# Substitutions in a minibinder against a Rhizobium NUDIX protein

The target is a NUDIX domain-containing protein from Rhizobium. The site combines a glutamate-rich helix bearing an accessible methionine, the loop that follows it, and nearby strand and loop residues.

Target sequence, possibly one domain of the protein: MTPISVKAIGLVWHQGRLLAAEVPDGQGRVAGVRPLGGSIEFGELSEVALKREFMEELGVEIEIVGGPQVFENLYTFGGVPGHEVIFVFEVKFPLEQSMTGDHIVFHESDGTRNVARWYHPDELDRDGYPELYPKGLKSALAKLKLADPN

The binder has 91 residues and meets the site mainly through its third and fourth helices.

Starting binder sequence: SAMRAKAAKTLAMIRELLNAFEASGKVSEEDMQELYKMLKEAEKHLKNSDDVAKTMAMIYKLLKQIGRVRFKSKLSQELLKMYQAVKAVAN

Backbone model:
Amino acid sequence: MTPISVKAIGLVWHQGRLLAAEVPDGQGRVAGVRPLGGSIEFGELSEVALKREFMEELGVEIEIVGGPQVFENLYTFGGVPGHEVIFVFEVKFPLEQSMTGDHIVFHESDGTRNVARWYHPDELDRDGYPELYPKGLKSALAKLKLADPN
Amino acid sequence: SAMRAKAAKTLAMIRELLNAFEASGKVSEEDMQELYKMLKEAEKHLKNSDDVAKTMAMIYKLLKQIGRVRFKSKLSQELLKMYQAVKAVAN
């Protein structure tokens, strides 16, 4: 029996673009993009998990400024079905820790290289553009207030 | 090789960072022992093996654990900046 996983992700905006990392489809292709975050560990509240994940991955002390909004994500990775419950937060980078380059490189514990990029909402969930995960997130973006709008 | 030089430089910076973590007095003895053990394992692997890619994977695992410890122990902004500098070199 495959367990249901619980995750936290953070929405980071810069100049109207959302930070998101590539998500592989398990067959050597990119399935889409998703905001950064990770699994909530036993005994860990979702906000703590999100702050820990940004520290571990980027070395950034985030400020949580909105959320959570909860999503369910049913997916297939490498032919194996998955089921996630995802807590979505609006977050800000501290001014002095802002990462405003064209992309951000980070590595998983197993050495896997990941790249996060800044995506305009018009570059998501459309023909010729990557899908934004979890499904339904793009529609919710208009309801979520930006912490760094301009 | 460039990757071997990167691994060696990163490990040297990590050692300096862990010494600063220990000197802070804010990191538990258990966490410091684990971090130093991971560092020594990566240093030994770099010295004794041609598989530098595996050494880099050990370094990335160590850097994630350092970030976890920095978060848990609420270490200073100076130590955060040192950690960020090491991550930049490793990437």

All structures and binding outcomes here are computed predictions, with no experimental measurements behind them. Each variant is made from, and compared with, the working design, meaning the best binder so far. Substitutions always refer to the binder.

## p.Arg68Asp

Would you expect p.Arg68Asp to destabilise the binder–target complex?

Result: Yes, the complex is predicted to be strongly destabilised.

Binder Arg68, on helix 3, forms salt bridges with target Glu41 and Glu56 and lies against target Arg52 despite their shared charge. With aspartate, no reliable binding arrangement emerges. Reversing the charge probably turns attraction to the glutamates into repulsion.

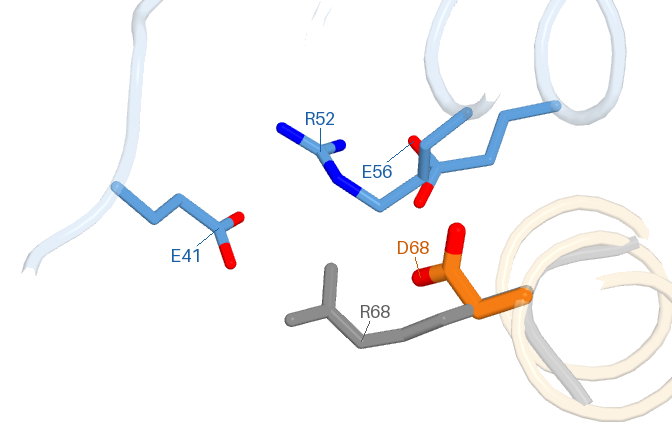
p.Arg68Asp is overlaid on the earlier pose, with the old side chain in gray, the new one in orange and target Glu41, Arg52 and Glu56 in blue. Only one of the repeated predictions is pictured each time, with dashes for its possible hydrogen bonds; the text goes by what most predictions agree on, which may be fewer bonds.

## p.Lys87Met

What's the likely effect of p.Lys87Met?

Result: Likely a large loss in predicted binding.

On helix 4, binder Lys87 donates a hydrogen bond to the backbone of target Glu57 and rests against Leu58 and Gly59, where the target helix ends. The variant cannot be placed with confidence. Methionine has similar reach but lacks the charged amino group, which probably suits the exposed carbonyls of a helix end.

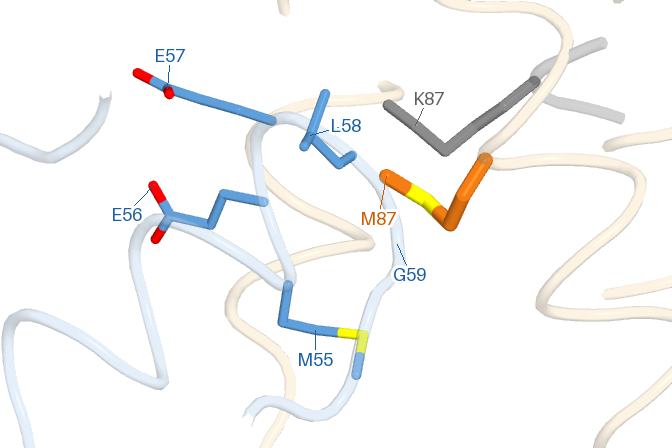
p.Lys87Met is overlaid on the earlier pose beside target Met55 through Gly59.

## p.Tyr60Ile

Evaluate p.Tyr60Ile: better binder, worse binder, or equivalent?

Result: A much worse binder is predicted.

Binder Tyr60, on helix 3, hydrogen-bonds to target His107 and leans on both it and target Gly111. Isoleucine leaves the binder's position uncertain. This shorter, branched side chain can presumably replace neither the broad ring nor its hydroxyl.

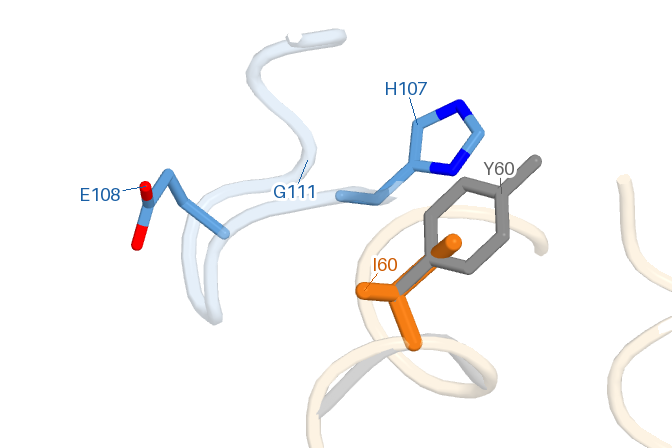
p.Tyr60Ile is superimposed on the earlier pose near target His107, Glu108 and Gly111.

## p.Tyr83Phe

Label the p.Tyr83Phe variant as gain, loss, or neutral with respect to binding.

Result: A predicted gain, and this variant becomes the working design.

From helix 4, either ring covers target Met55 and Gly59, so the contacts do not explain the difference. One possibility is that removing the hydroxyl avoids the cost of partly burying a polar group on a nonpolar patch.

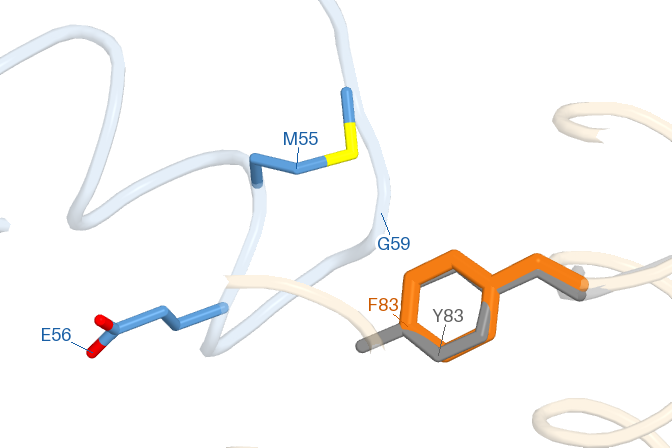
p.Tyr83Phe is shown with target Met55, Glu56 and Gly59.

## p.Ala57Lys

Would you expect p.Ala57Lys to destabilise the complex?

Result: No, predicted stability stays about the same.

Binder Ala57, on helix 3, only grazes the target loop from Ser109 to Gly111. Lysine reaches far enough to lie against target Asp110 and Gly111, but forms no salt bridge. The added contact may merely offset the cost of restraining a flexible side chain. The working design keeps alanine.

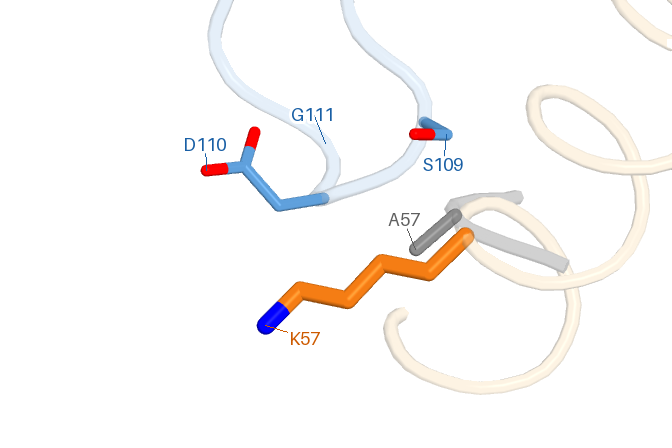
p.Ala57Lys is shown with target Ser109, Asp110 and Gly111.

## p.Asn91Tyr

What's the likely effect of p.Asn91Tyr?

Result: A large loss in binding is expected.

Asn91, in the binder's terminal loop, touches target Val105 and hydrogen-bonds to its backbone and to target His107. The tyrosine variant has no dependable docking position. A compact amide may fit these polar partners at a distance that a bulky ring cannot match.

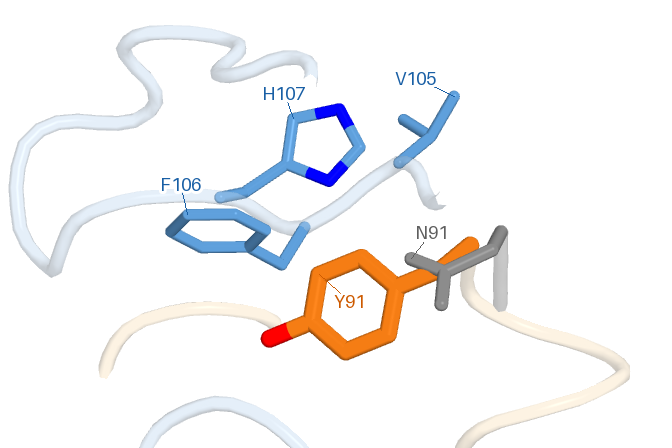
p.Asn91Tyr is overlaid on the earlier pose near target Val105, Phe106 and His107.

## p.Tyr60Met

Evaluate p.Tyr60Met: better binder, worse binder, or equivalent?

Result: A far worse binder, as modelled.

In the working design, binder Tyr60 rests against target His107, now without the hydrogen bond. Methionine gives no convincing complex. Since both branched isoleucine and flexible methionine fare badly, this position probably needs a flat aromatic surface more than general hydrophobicity.

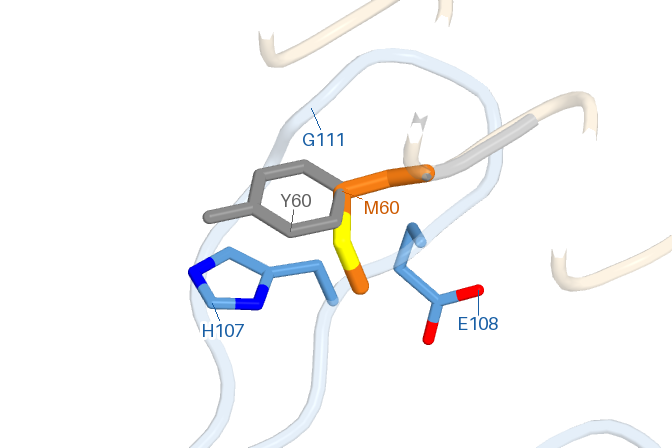
p.Tyr60Met is superimposed on the earlier pose beside target His107, Glu108 and Gly111.

## p.Phe83Leu

Label the p.Phe83Leu variant as gain, loss, or neutral with respect to binding.

Result: A large predicted loss.

Binder Phe83 covers target Met55 and Gly59, whereas leucine makes no lasting contact. Hydrogen bonds also disappear from binder Lys87 and Asn91 to the backbones of target Glu57 and Val105, respectively. The ring may therefore help seat the whole end of helix 4.

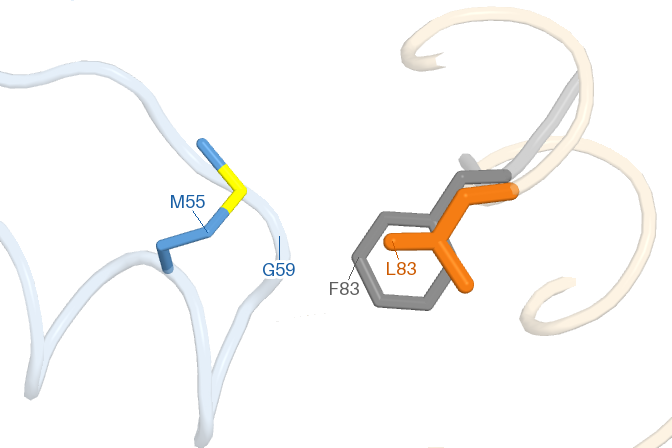
p.Phe83Leu is shown with target Met55 and Gly59.

## p.Phe71Ile

Would you expect p.Phe71Ile to destabilise the complex?

Result: Yes, severe destabilisation is predicted.

Binder Phe71, on helix 3, nestles among Val48, Lys51, Arg52 and Met55 of the target helix. The hydrocarbon stems of lysine and arginine can serve as nonpolar walls for such a ring. With isoleucine, no clear binding mode is found, perhaps because it cannot span this patch.

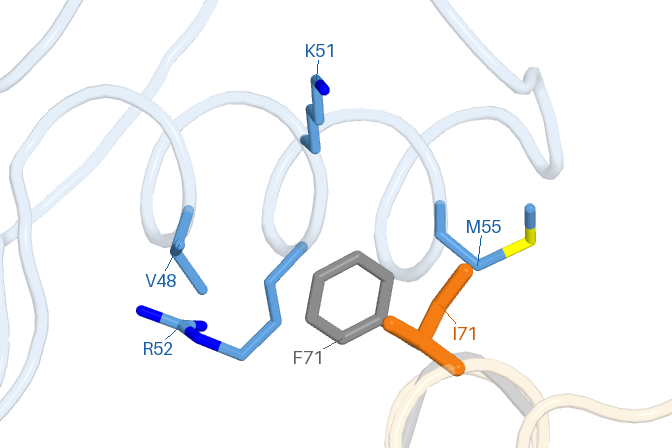
p.Phe71Ile is overlaid on the earlier pose among target Val48, Lys51, Arg52 and Met55.

## p.Ala57Met + p.Lys61Ile + p.Phe71Leu

What's the likely effect of p.Ala57Met + p.Lys61Ile + p.Phe71Leu?

Result: Likely a steep loss in computed binding.

All three positions lie on helix 3. Beforehand, binder Ala57 skims the target's Ser109 to Gly111 loop, binder Lys61 touches target Ser109, and binder Phe71 fills the patch beside target Met55. Afterwards, the binder cannot be reliably positioned. Losing the ring or a positive charge could contribute, but this variant cannot separate the substitutions.

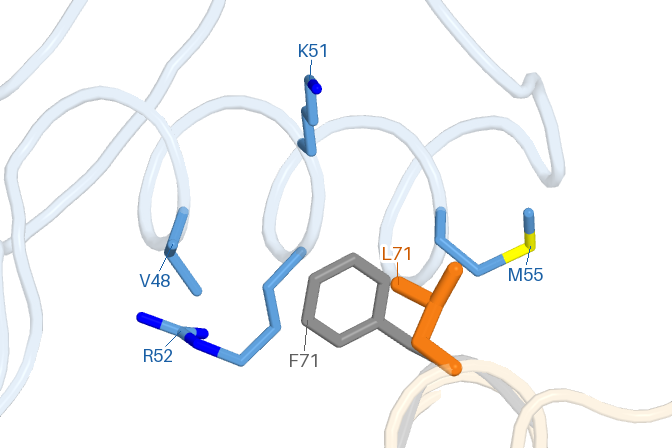
The p.Phe71Leu substitution of this variant is overlaid on the earlier pose with target Val48, Lys51, Arg52 and Met55.

## p.Arg70Tyr

Evaluate p.Arg70Tyr: better binder, worse binder, or equivalent?

Result: A better binder is predicted, and Tyr70 joins Phe83 in the working design.

Binder Arg70, on helix 3, contacts target Met55 and forms a salt bridge with target Glu61. Tyrosine keeps only the methionine contact. Aromatic rings often pair well with methionine, and that may outweigh a salt bridge that must compete with water.

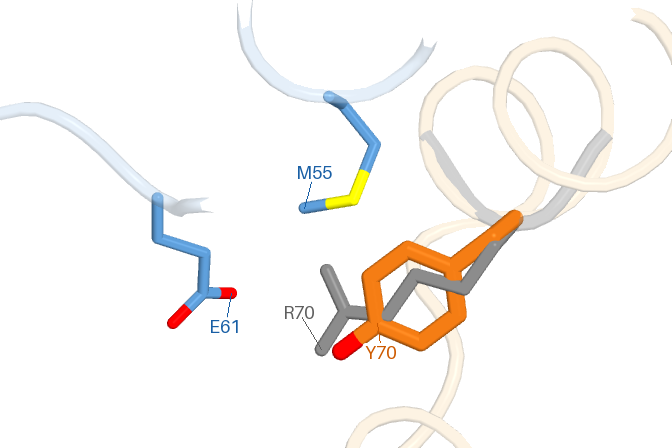
p.Arg70Tyr is shown with target Met55 and Glu61.

## p.Arg68Tyr

Label the p.Arg68Tyr variant as gain, loss, or neutral with respect to binding.

Result: A large computed loss.

Tyrosine preserves the packing against target Arg52 and Glu56, and binder Lys64 gains contact with that glutamate. However, the salt bridges to target Glu41 and Glu56 vanish. Together with the aspartate result, this suggests that positive charge here matters more than relieving repulsion from target Arg52.

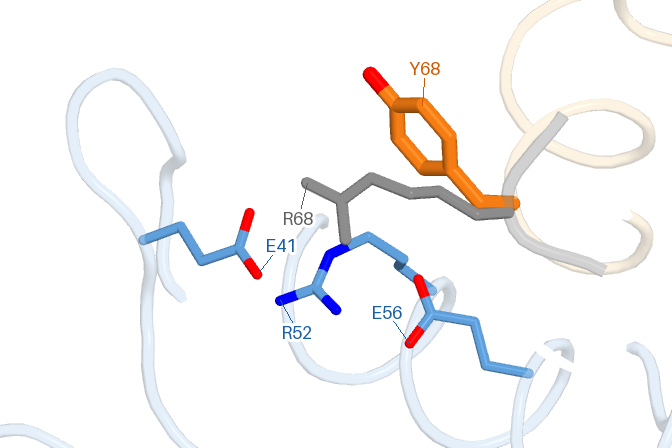
p.Arg68Tyr is shown with target Glu41, Arg52 and Glu56.

## p.Leu80Asp

Would you expect p.Leu80Asp to destabilise the complex?

Result: Yes, the modelled complex is likely much less stable.

Binder Leu80, on helix 4, sits against target Met55 and Glu61. The aspartate variant yields no trustworthy placement. It plausibly suffers both from removing nonpolar cover from the methionine and from bringing negative charge near the glutamate.

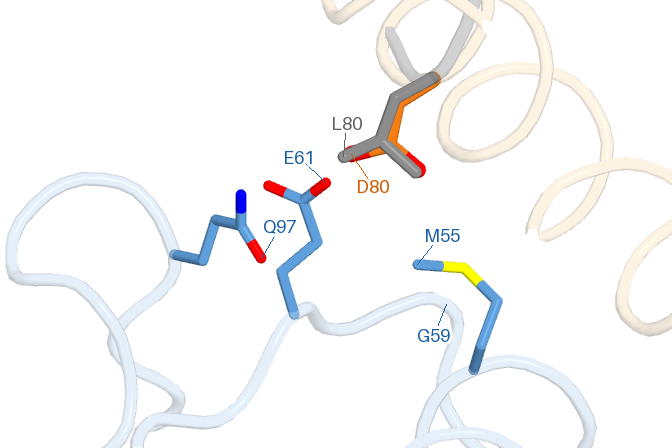
p.Leu80Asp is superimposed on the earlier pose near target Met55, Gly59, Glu61 and Gln97.

## p.Phe71Leu

What's the likely effect of p.Phe71Leu alone?

Result: Likely a loss in predicted binding.

Leucine retains the ring's contacts with target Arg52 and Met55 but misses target Val48 and Lys51. Elsewhere, binder Leu80 leaves target Glu61, and binder Lys87 shifts its backbone hydrogen bond from target Glu57 to Glu56. New contacts from binder Tyr60 to target Gly111 and binder Lys64 to target Glu56 apparently do not compensate. Like isoleucine, leucine seems too small for the patch.

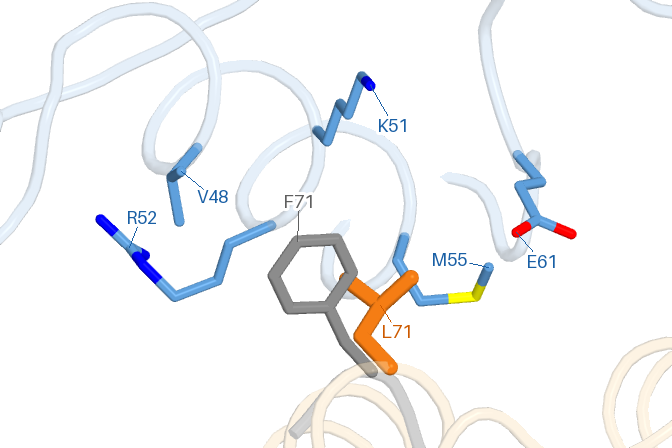
p.Phe71Leu is shown with target Val48, Lys51, Arg52, Met55 and Glu61.

## p.Val52Thr + p.Lys64Arg + p.Lys87Arg

Evaluate p.Val52Thr + p.Lys64Arg + p.Lys87Arg: better binder, worse binder, or equivalent?

Result: A better binder is expected, and all three substitutions enter the working design.

On helix 3, binder Lys64 only brushes the target. Arg64 forms salt bridges with target Glu53, Glu56 and Glu57, hydrogen-bonds to the backbone of target His107, and lies along target Glu56, Glu108 and Ser109. Binder Arg87 keeps lysine's contacts and adds a hydrogen bond to the backbone of target Leu58. Binder Lys61 also settles against target Asp110 and Gly111.

Binder position 52, on helix 3, makes no sustained target contact as valine or threonine. Arginine's broad guanidinium group, which can engage several partners at once, is a plausible explanation, but no substitution is tested alone.

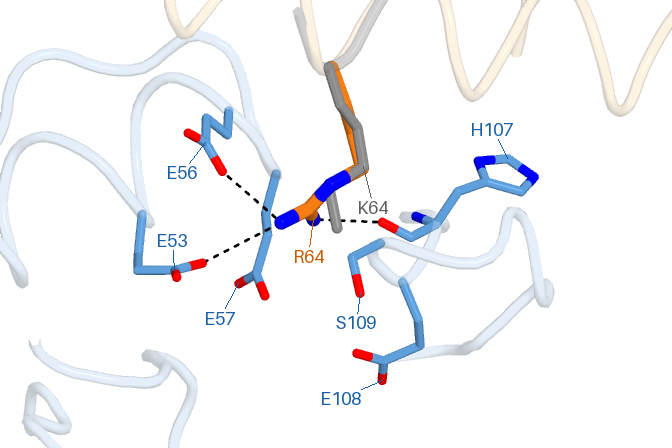
p.Lys64Arg is shown with target Glu53, Glu56, Glu57, His107, Glu108 and Ser109.

## p.Lys61Gln + p.Arg64Lys + p.Arg68Tyr

Label the p.Lys61Gln + p.Arg64Lys + p.Arg68Tyr variant as gain, loss, or neutral with respect to binding.

Result: A large predicted loss.

Binder position 61 trades target Asp110 and Gly111 for Ser109. Binder Lys64 keeps only packing against target Glu56, while binder Tyr68 touches target Arg52 and Glu56. Both positions lose their salt bridges, probably leaving the acidic patch poorly matched. Because p.Arg68Tyr alone is very costly in an earlier working design, the share of the other substitutions is unclear.

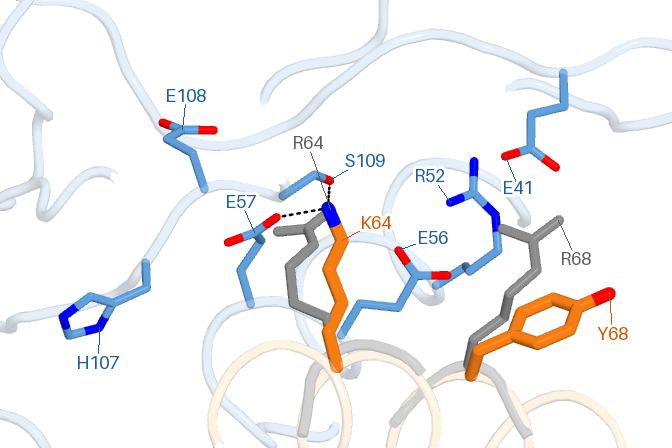
p.Arg64Lys + p.Arg68Tyr is shown with target Glu41, Arg52, Glu56, Glu57 and His107 through Ser109.

## The resulting design

The best design overall carries p.Val52Thr + p.Lys64Arg + p.Arg70Tyr + p.Tyr83Phe + p.Lys87Arg. It is predicted to bind far better than the starting binder, with a confidently modelled interface.

Final binder sequence: SAMRAKAAKTLAMIRELLNAFEASGKVSEEDMQELYKMLKEAEKHLKNSDDTAKTMAMIYKLLRQIGRVYFKSKLSQELLKMFQAVRAVAN

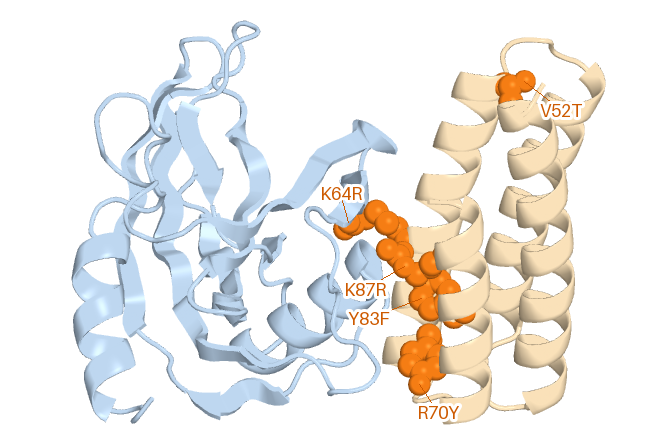
The whole final complex shows the target in pale blue, the binder in pale orange and side chains that differ from the start as orange spheres.

## What this target wants from a binder

The predictions favor nonpolar, largely aromatic cover around target Met55, supplied by binder Tyr70, Phe71, Leu80 and Phe83, with another ring, binder Tyr60, against target His107.

They also favor positive side chains around this core: binder Arg68 facing target Glu41 and Glu56, binder Arg64 facing target Glu53, Glu56 and Glu57, and binder Arg87 at the carbonyls ending the target helix. Support for the last two arginines comes from combined substitutions. Binder Asn91 is preferred to tyrosine where tested, although it is not among the final design's contacts.

The changes to avoid, on these predictions, are aliphatic replacements for the rings at binder positions 60, 71 and 83, aspartate at 68 or 80, and loss of positive charge at 68 or 87.